User: My target is a YolD-like family protein from Bacillota: MKEEDRGMKKWAPYKSLIEQGAALNKLRYQKNKIEKPKISNERAEEINSILSFYDNETLAIKYFKDGYLYWIEGKLDKIDPLFKCLEINKHTIAFKDIIEVIKK

My starting design is a nanobody: QVKLEESGGGSVQTGGSLRLTCAASGRTFEINTMGWFRQAPGKEREFVSGIIRSSGATGYADSVKGRFTISRDNAKNTVDLQMNSLKPEDTAIYYCAAILEPGAKMIPENVDYWGQGTQVTVSS

Backbone model:
Amino acid sequence: MKEEDRGMKKWAPYKSLIEQGAALNKLRYQKNKIEKPKISNERAEEINSILSFYDNETLAIKYFKDGYLYWIEGKLDKIDPLFKCLEINKHTIAFKDIIEVIKK
Amino acid sequence: QVKLEESGGGSVQTGGSLRLTCAASGRTFEINTMGWFRQAPGKEREFVSGIIRSSGATGYADSVKGRFTISRDNAKNTVDLQMNSLKPEDTAIYYCAAILEPGAKMIPENVDYWGQGTQVTVSS
């Protein structure tokens, strides 16, 4: 029993090395997170105008998600002012998480 | 709460011009977007033009771009639509519209307040 427990501990160092690799990747992911950027009133007004007058053009949208910035490109499938979100290429993005919108 | 009153409609010949005015009263500070829709006989109400109260940013339907110009006067709480190079296809009842919600697309379903409408008739 003790040696089976020690054998499990030998496997535990091997499993621990695998878990350490995953833990290091998770720590790098967490370390590299940024705070959500503030946008200027001018930028917010520009986003408001593009959504208000949206006419099926292709957009590039920069958005914040869980500490990272992403770009997504496409036409809007839905703009929902009640829930304050939009849908683009099967992604739902809250208005509050939009950092920049560019007309293509 | 918000009242919209249109003026300036009438009849003109093809190629003519008209200027519509919409005066907003009441709690006008709540308005995000003002603009114009139109409805021709037998058709659905369609977007013509809009302007965002705070920034002055404008939008136009493709069918009126280059011919119609929307402007605002925040001191008077008015919005004007200058309609040039009018065509018979522009004949409709024109409705002033106000939308309170930022980011709401200018479609009839999102309009919070409507004016009574003013007739524009363009004869050939």
């Amino acid at each position: 029993m003790k040696e089976e427990d020690r054998g499990m501990k030998k496997w535990a160092p091997y499993k621990s090395l695998i878990e350490q690799g995953a833990a290091l990747n998770k720590l790098r992911y967490q370390k590299n997170k940024i705070e959500k950027p503030k946008i200027s009133n001018e930028r917010a007004e520009e986003i408001n105008s593009i959504l208000s007058f949206y006419d099926n053009e292709t957009l590039a949208i920069k958005y914040f998600k869980d500490g990272y910035l992403y770009w997504i490109e496409g036409k809007l499938d839905k703009i929902d002012p009640l829930f304050k979100c939009l849908e683009i290429n099967k992604h739902t993005i809250a208005f509050k998480d939009i950092i920049e919108v560019i007309k293509k | 709460q918000v009242k919209l009153e249109e003026s300036g409609g009438g009849s003109v010949q093809t190629g003519g011009s008209l200027r519509l005015t919409c005066a907003a009263s009441g709690r006008t500070f709540e308005i995000n977007t003002m603009g114009w829709f139109r409805q021709a006989p037998g058709k659905e109400r369609e977007f013509v033009s809009g302007i965002i109260r705070s920034s002055g940013a404008t939008g136009y339907a493709d069918s009126v771009k280059g011919r119609f110009t929307i402007s605002r006067d925040n001191a008077k709480n008015t919005v004007d639509l200058q309609m040039n190079s009018l065509k018979p296809e522009d004949t409709a009842i024109y409705y002033c519209a106000a939308i309170l919600e930022p980011g709401a697309k200018m479609i009839p379903e999102n309009v919070d307040y409507w004016g009574q409408g003013t007739q524009v008739t363009v004869s050939s």

How does it sit, numbering each chain sequentially rather than by an antibody scheme?

Advisor: Its CDR loops gather around the target's helix bearing Glu45, Asn48 and Phe53. The binder's Thr33, Phe47, Ile52 and Met106 lie against Phe53, while Ser54 hydrogen-bonds to Glu45, and Asn32 and the Gly103 backbone to Asn48. All structures and binding effects here are computed and would need experimental confirmation.

User: The best design so far is our template. Categorise leucine in place of Glu101, a CDR3 residue grazing the target's Lys84: affinity-enhancing, reducing or neutral?

Advisor: Affinity-enhancing, by prediction, so it enters the template. Leucine rests on the target's Pro81, whose nonpolar ring probably prefers hydrocarbon to a charge.

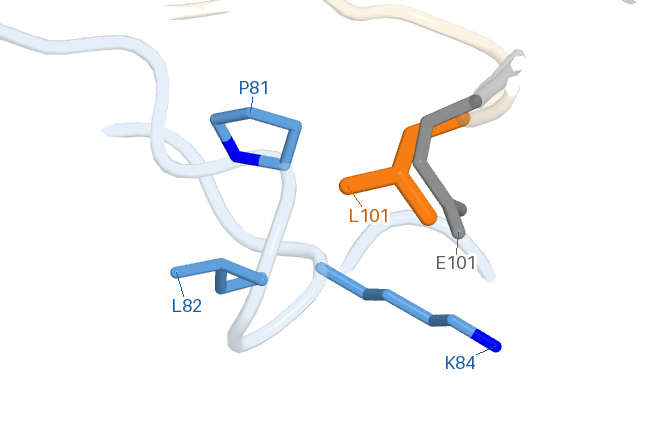
Leucine in place of Glu101 near Pro81, Leu82 and Lys84, with the old side chain gray, the new orange and target residues blue. In every panel, a dashed line is a polar contact in that particular model; the discussion ignores those that don't recur across predictions.

User: In CDR2, Ile51 brushes the target's Phe53, Ser55 lies against Glu45, and Ala57 skims Ser49 and Phe53. Should valine, arginine and serine, respectively, go into affinity maturation?

Advisor: Optional; predicted binding seems unaffected, and the template stays. Arg55 reaches the target's Asn41 and Glu42, and both it and Ser57 hydrogen-bond to Glu45. These bonds may merely replace bonds to water.

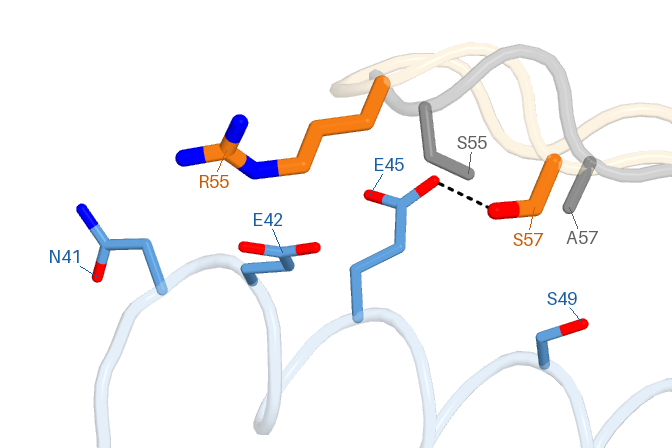
Arginine and serine in place of Ser55 and Ala57, near the target's Asn41, Glu42, Glu45 and Ser49.

User: Gly59 grazes the target's Phe53; Pro102 its Asn48, Pro81 and Phe95; and Lys105 its Leu51, Ser52 and Tyr54. Does a candidate with valine, asparagine and histidine, respectively, outperform the template?

Advisor: No, it is predicted to underperform badly, with no reliable placement on the target. No single change can be blamed.

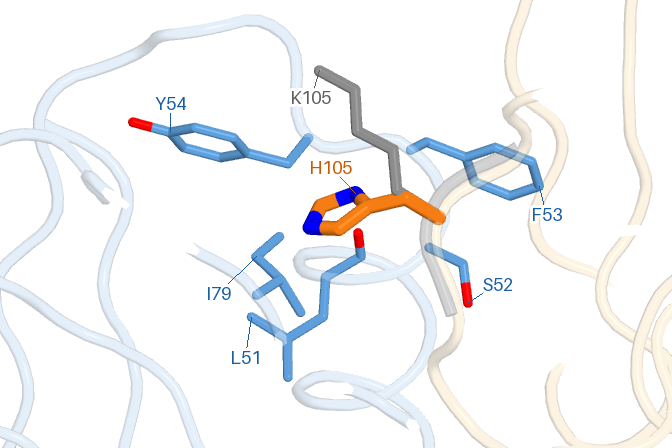
Histidine in place of Lys105, overlaid on the template's pose near the target's Leu51 through Tyr54.

User: I need a binder at least as good as the template. Thr33 contacts the target's Phe53, Leu101 contacts Pro81, and Asn110 skims Pro81. Do aspartate, phenylalanine and arginine, respectively, clear that bar?

Advisor: No, the candidate falls far short in prediction, lacking a dependable pose. Charges beside nonpolar rings could be costly, but the changes cannot be separated.

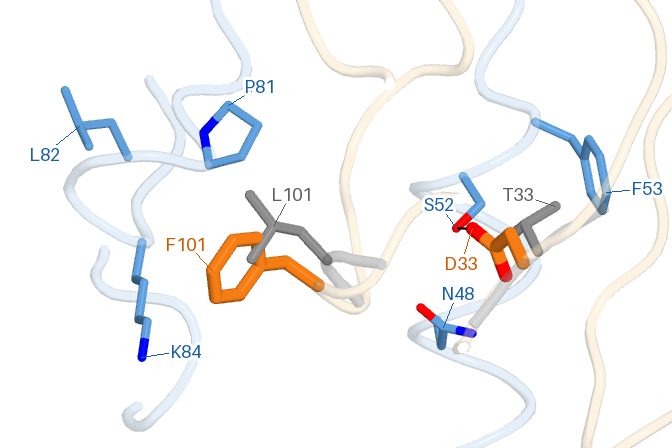
Phenylalanine and aspartate in place of Leu101 and Thr33, near the target's Phe53 and Pro81.

User: Does histidine in place of Pro102, which lightly touches the target's Asn48, Pro81 and Phe95, push affinity up or down?

Advisor: Down, as modelled. Histidine settles against Asn48 only; its polar ring may be a poor match for the nonpolar residues nearby.

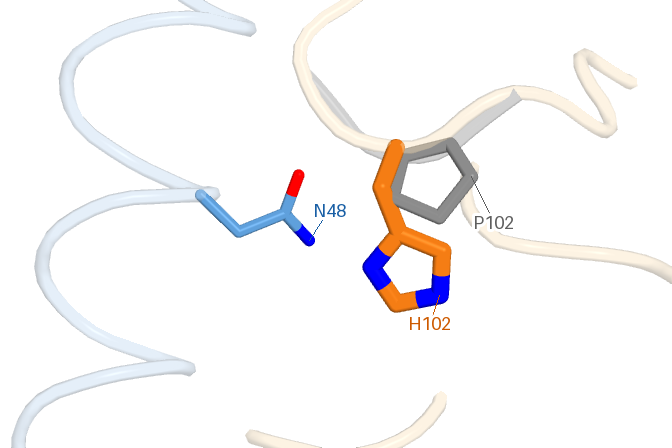
Histidine in place of Pro102, beside the target's Asn48.

User: How would you categorise tyrosine in place of Asn32, which hydrogen-bonds from CDR1 to the target's Asn48?

Advisor: Strongly affinity-reducing in prediction, with no convincing pose. The large ring probably does not fit where the small amide sits.

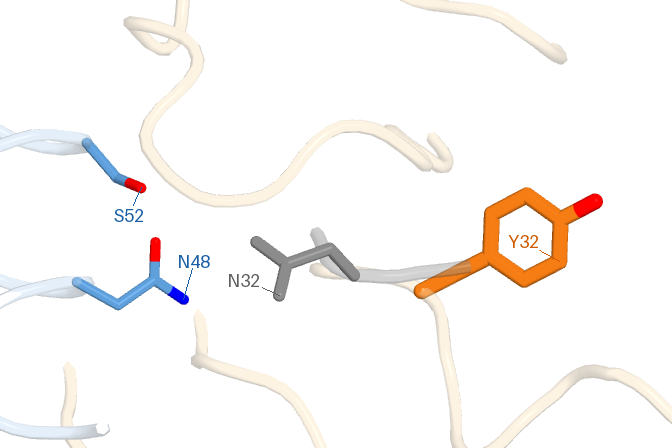
Tyrosine in place of Asn32, near the target's Asn48 and Ser52.

User: Should phenylalanine in place of Pro102, at the edge of the target's Asn48, Pro81 and Phe95, go into maturation?

Advisor: Yes; it seems to boost predicted binding, and joins the template. The ring covers the target's Ala44, Ile47, Asn48 and Phe95. This largely nonpolar patch plausibly suits it better than histidine.

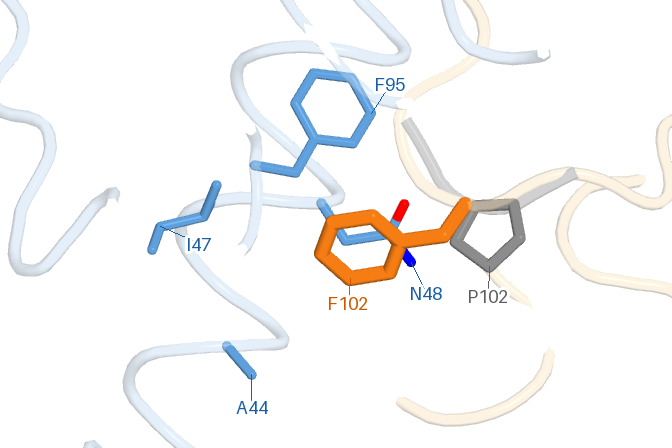
Phenylalanine in place of Pro102, with the target's Ala44, Ile47, Asn48 and Phe95.

User: Ser55 meets the target's Glu45 and Leu101 its Pro81, while Met106 lies on Phe53 and bonds backbone to backbone with Ser52. Do leucine, isoleucine and serine, respectively, outperform the template?

Advisor: No, they are expected to underperform severely, and no trustworthy pose emerges. Losing methionine's cover over Phe53 is a plausible cause, though it is not isolated.

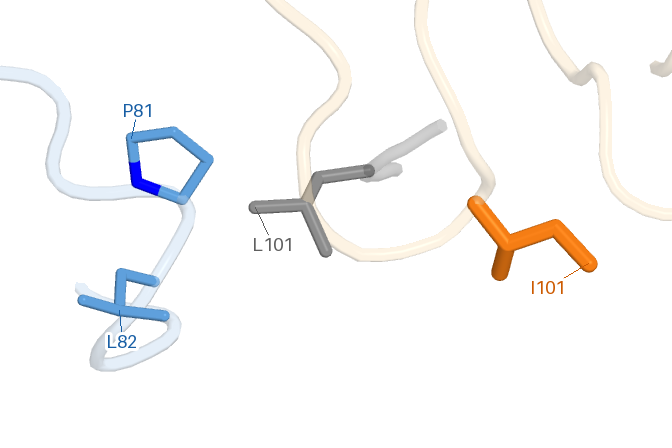
Isoleucine in place of Leu101, overlaid on the template's pose near the target's Pro81 and Leu82.

User: Gly103 hydrogen-bonds through its backbone to the target's Asn48. Does asparagine in its place at least match the template?

Advisor: Yes, it surpasses it in prediction and is carried forward. It keeps that bond, adds one to Asn48's backbone, and nestles against the target's Leu51 and Phe95. Filling this space apparently outweighs the lost packing of the binder's Thr33 on Phe53, and of Phe102 on Ile47 and Phe95.

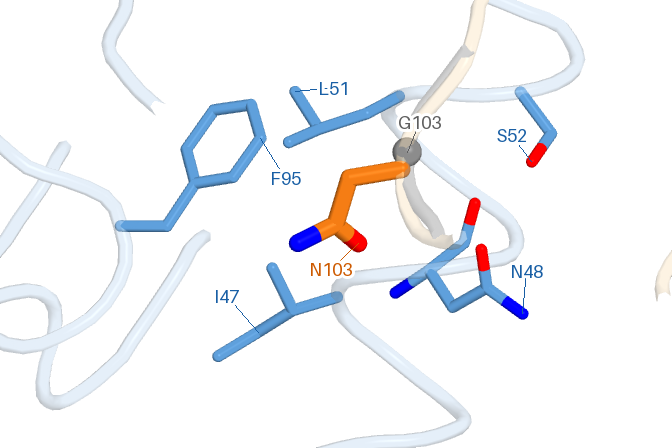
Asparagine in place of Gly103, near the target's Asn48, Leu51 and Phe95.

User: What is your opinion of phenylalanine in place of Ile51, which hardly reaches the target's Phe53: up or down?

Advisor: Sharply down, the predictions say, with no reliable pose. So faint a contact does not explain this; the ring may disturb the nanobody's own packing.

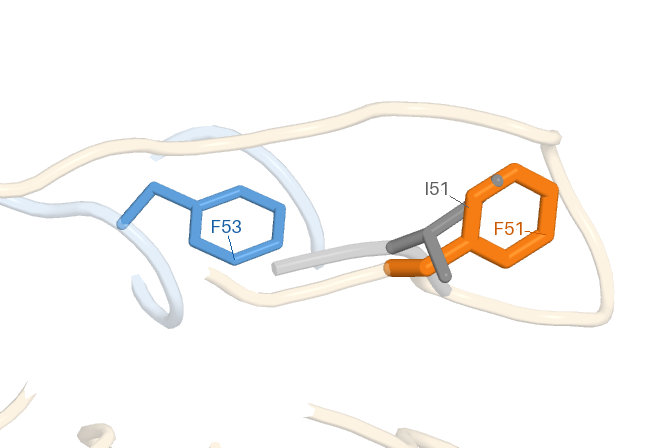
Phenylalanine in place of Ile51, near the target's Phe53.

User: Ala57 skims the target's Ser49 and Phe53, Lys105 lies on Tyr54 and bonds to its backbone, and Asp112 has no lasting contact. Categorise histidine, arginine and asparagine in their respective places.

Advisor: Affinity-enhancing, as computed; all enter the template. His57 meets the target's Ser49, Arg105 keeps the Tyr54 contacts and adds Ile79, and Asn112 stays clear. Arginine's longer reach may help, but the credit belongs to the set.

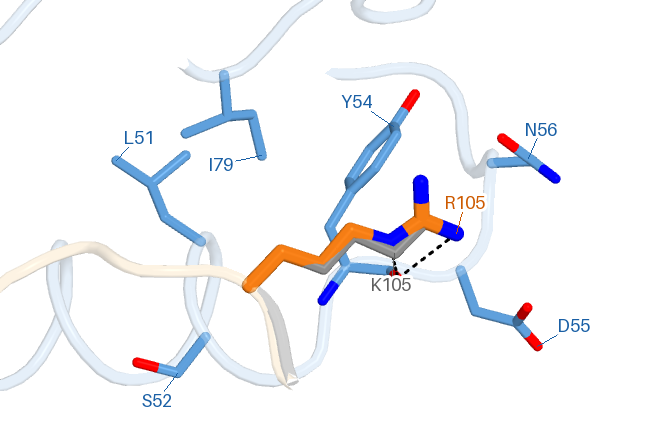
Arginine in place of Lys105, near the target's Tyr54 and Ile79.

User: Should tryptophan in place of the binder's Arg53, which makes no steady target contact, go into maturation?

Advisor: Optional; modelled binding seems unaffected, so Arg53 stays. Tryptophan finds no lasting contact either, suggesting that this position lies outside the interface.

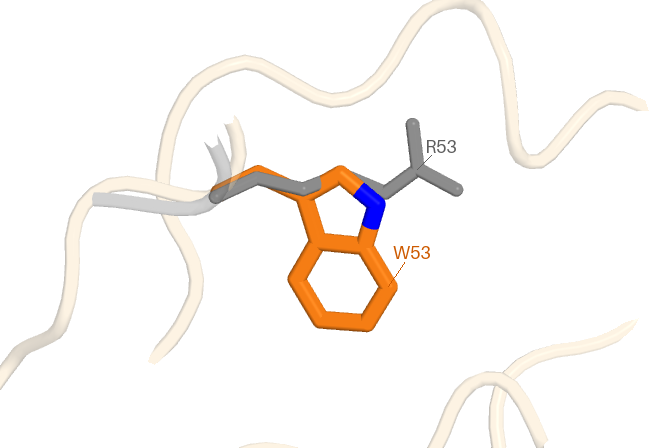
Tryptophan in place of Arg53, with no target residue close enough to draw.

User: Does serine in place of His57, which rests on the target's Ser49, outperform the template?

Advisor: No, they are predicted to perform alike, and histidine remains. Serine only brushes the target's Ser49 and Phe53, so histidine's contact probably adds little.

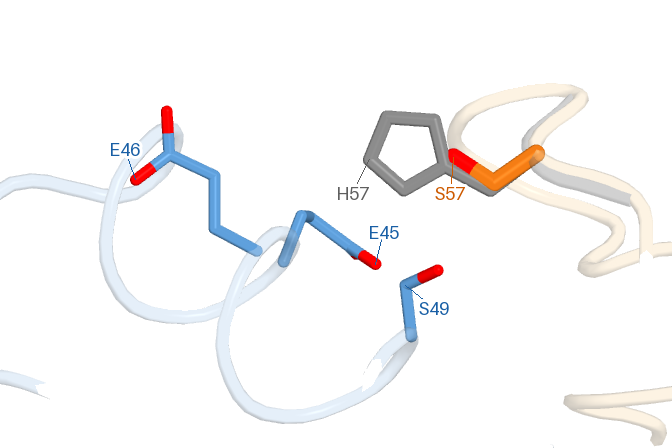
Serine in place of His57, near the target's Glu45, Glu46 and Ser49.

User: Is tyrosine in place of Ser55, which touches the target's Glu45, at least as good as the template?

Advisor: Yes, it matches it in prediction, without replacing it. Tyrosine contacts the target's Glu42 and Glu45, and the binder's Phe102 also meets Glu45. This acidic edge seems to accept bulk without rewarding it.

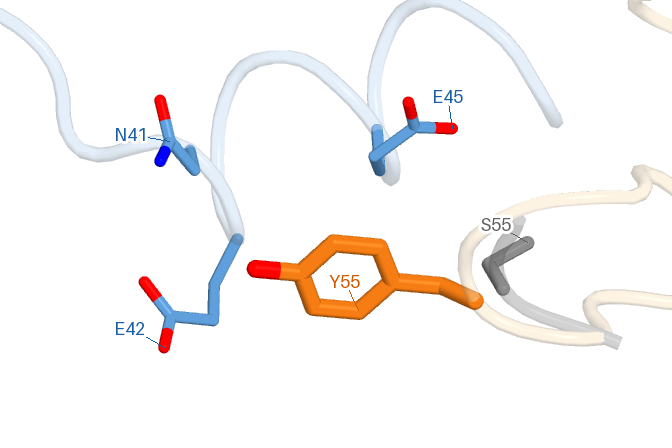
Tyrosine in place of Ser55, near the target's Asn41, Glu42 and Glu45.

User: Does phenylalanine in place of Gly59, just touching the target's Phe53, push affinity up or down?

Advisor: Far down, by prediction, with no dependable pose. The earlier candidate carrying valine here fares similarly, so the target's Phe53 may need the room that glycine leaves.

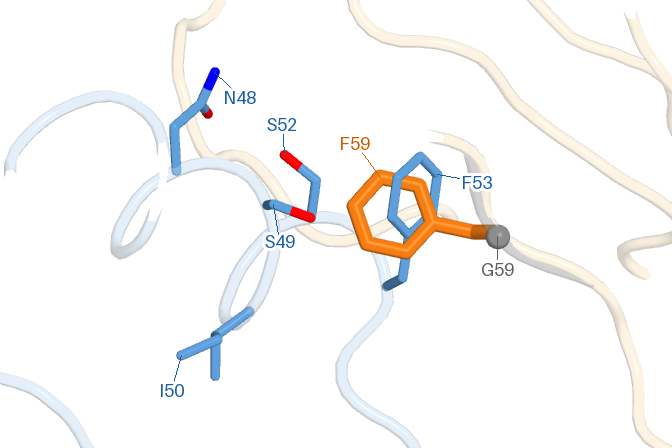
Phenylalanine in place of Gly59, overlaid on the template's pose near the target's Ser49, Ser52 and Phe53.

User: Categorise methionine in place of Ala104, which sits against the target's Pro81.

Advisor: Strongly affinity-reducing, as modelled. Methionine still contacts Pro81, so the contacts offer no explanation; its length might strain the loop's fit.

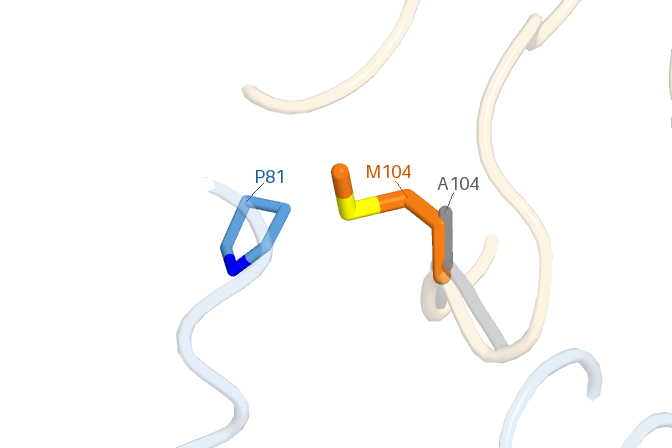
Methionine in place of Ala104, beside the target's Pro81.

User: Phe29 has no steady target contact, Asn32 now only grazes the target's Asn48, and His57 rests on its Ser49. Should aspartate, serine and serine, respectively, go into maturation?

Advisor: Yes; together they seem to boost predicted binding, and are kept. Asp29 stays clear, both serines touch only lightly, and Phe102 gains contact with the target's Glu45. Ser57 alone is neutral, which hints at the CDR1 changes, but the contacts leave the gain unclear.

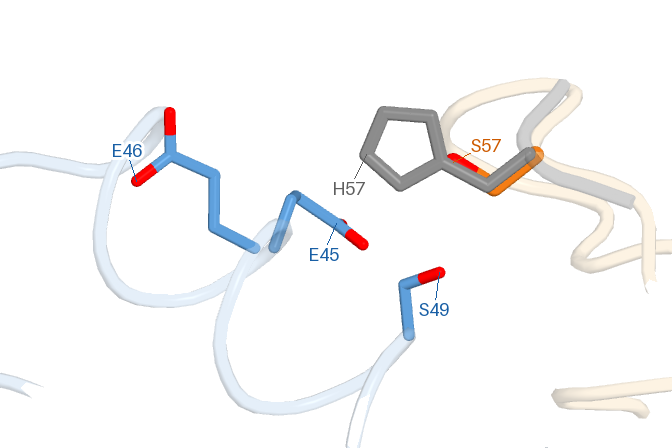
Serine in place of His57, near the target's Glu45, Glu46 and Ser49.

User: Which design is best overall, and what does this target want?

Advisor: That last candidate, predicted to bind far better than the start, with a confidently modelled interface: QVKLEESGGGSVQTGGSLRLTCAASGRTDEISTMGWFRQAPGKEREFVSGIIRSSGSTGYADSVKGRFTISRDNAKNTVDLQMNSLKPEDTAIYYCAAILLFNARMIPENVNYWGQGTQVTVSS

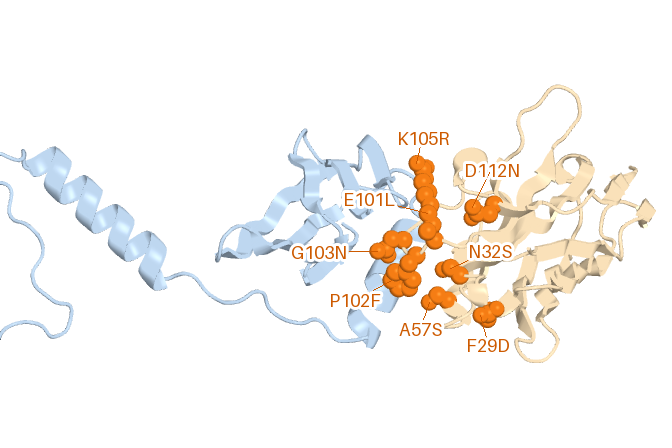
The final complex, with the target pale blue, the binder pale orange and side chains that differ from the start as orange spheres.

The predictions favor a closely fitted CDR3: leucine at 101 and a small alanine at 104 against the target's Pro81, a nonpolar ring at 102 over Glu45 and Asn48, and asparagine at 103 bonding to Asn48 beside Leu51 and Phe95. Arg105, adopted as part of a set, spans the target's Tyr54 and Ile79. The binder's Phe47, Ile52 and Met106 supply nonpolar cover for the target's Phe53, while Ser54 bonds to Glu45.

Binder positions 53, 55 and 57 appear tolerant, with little to gain from added contacts. The predictions argue against histidine at 102, methionine at 104, and large aromatic rings at 32, 51 and 59.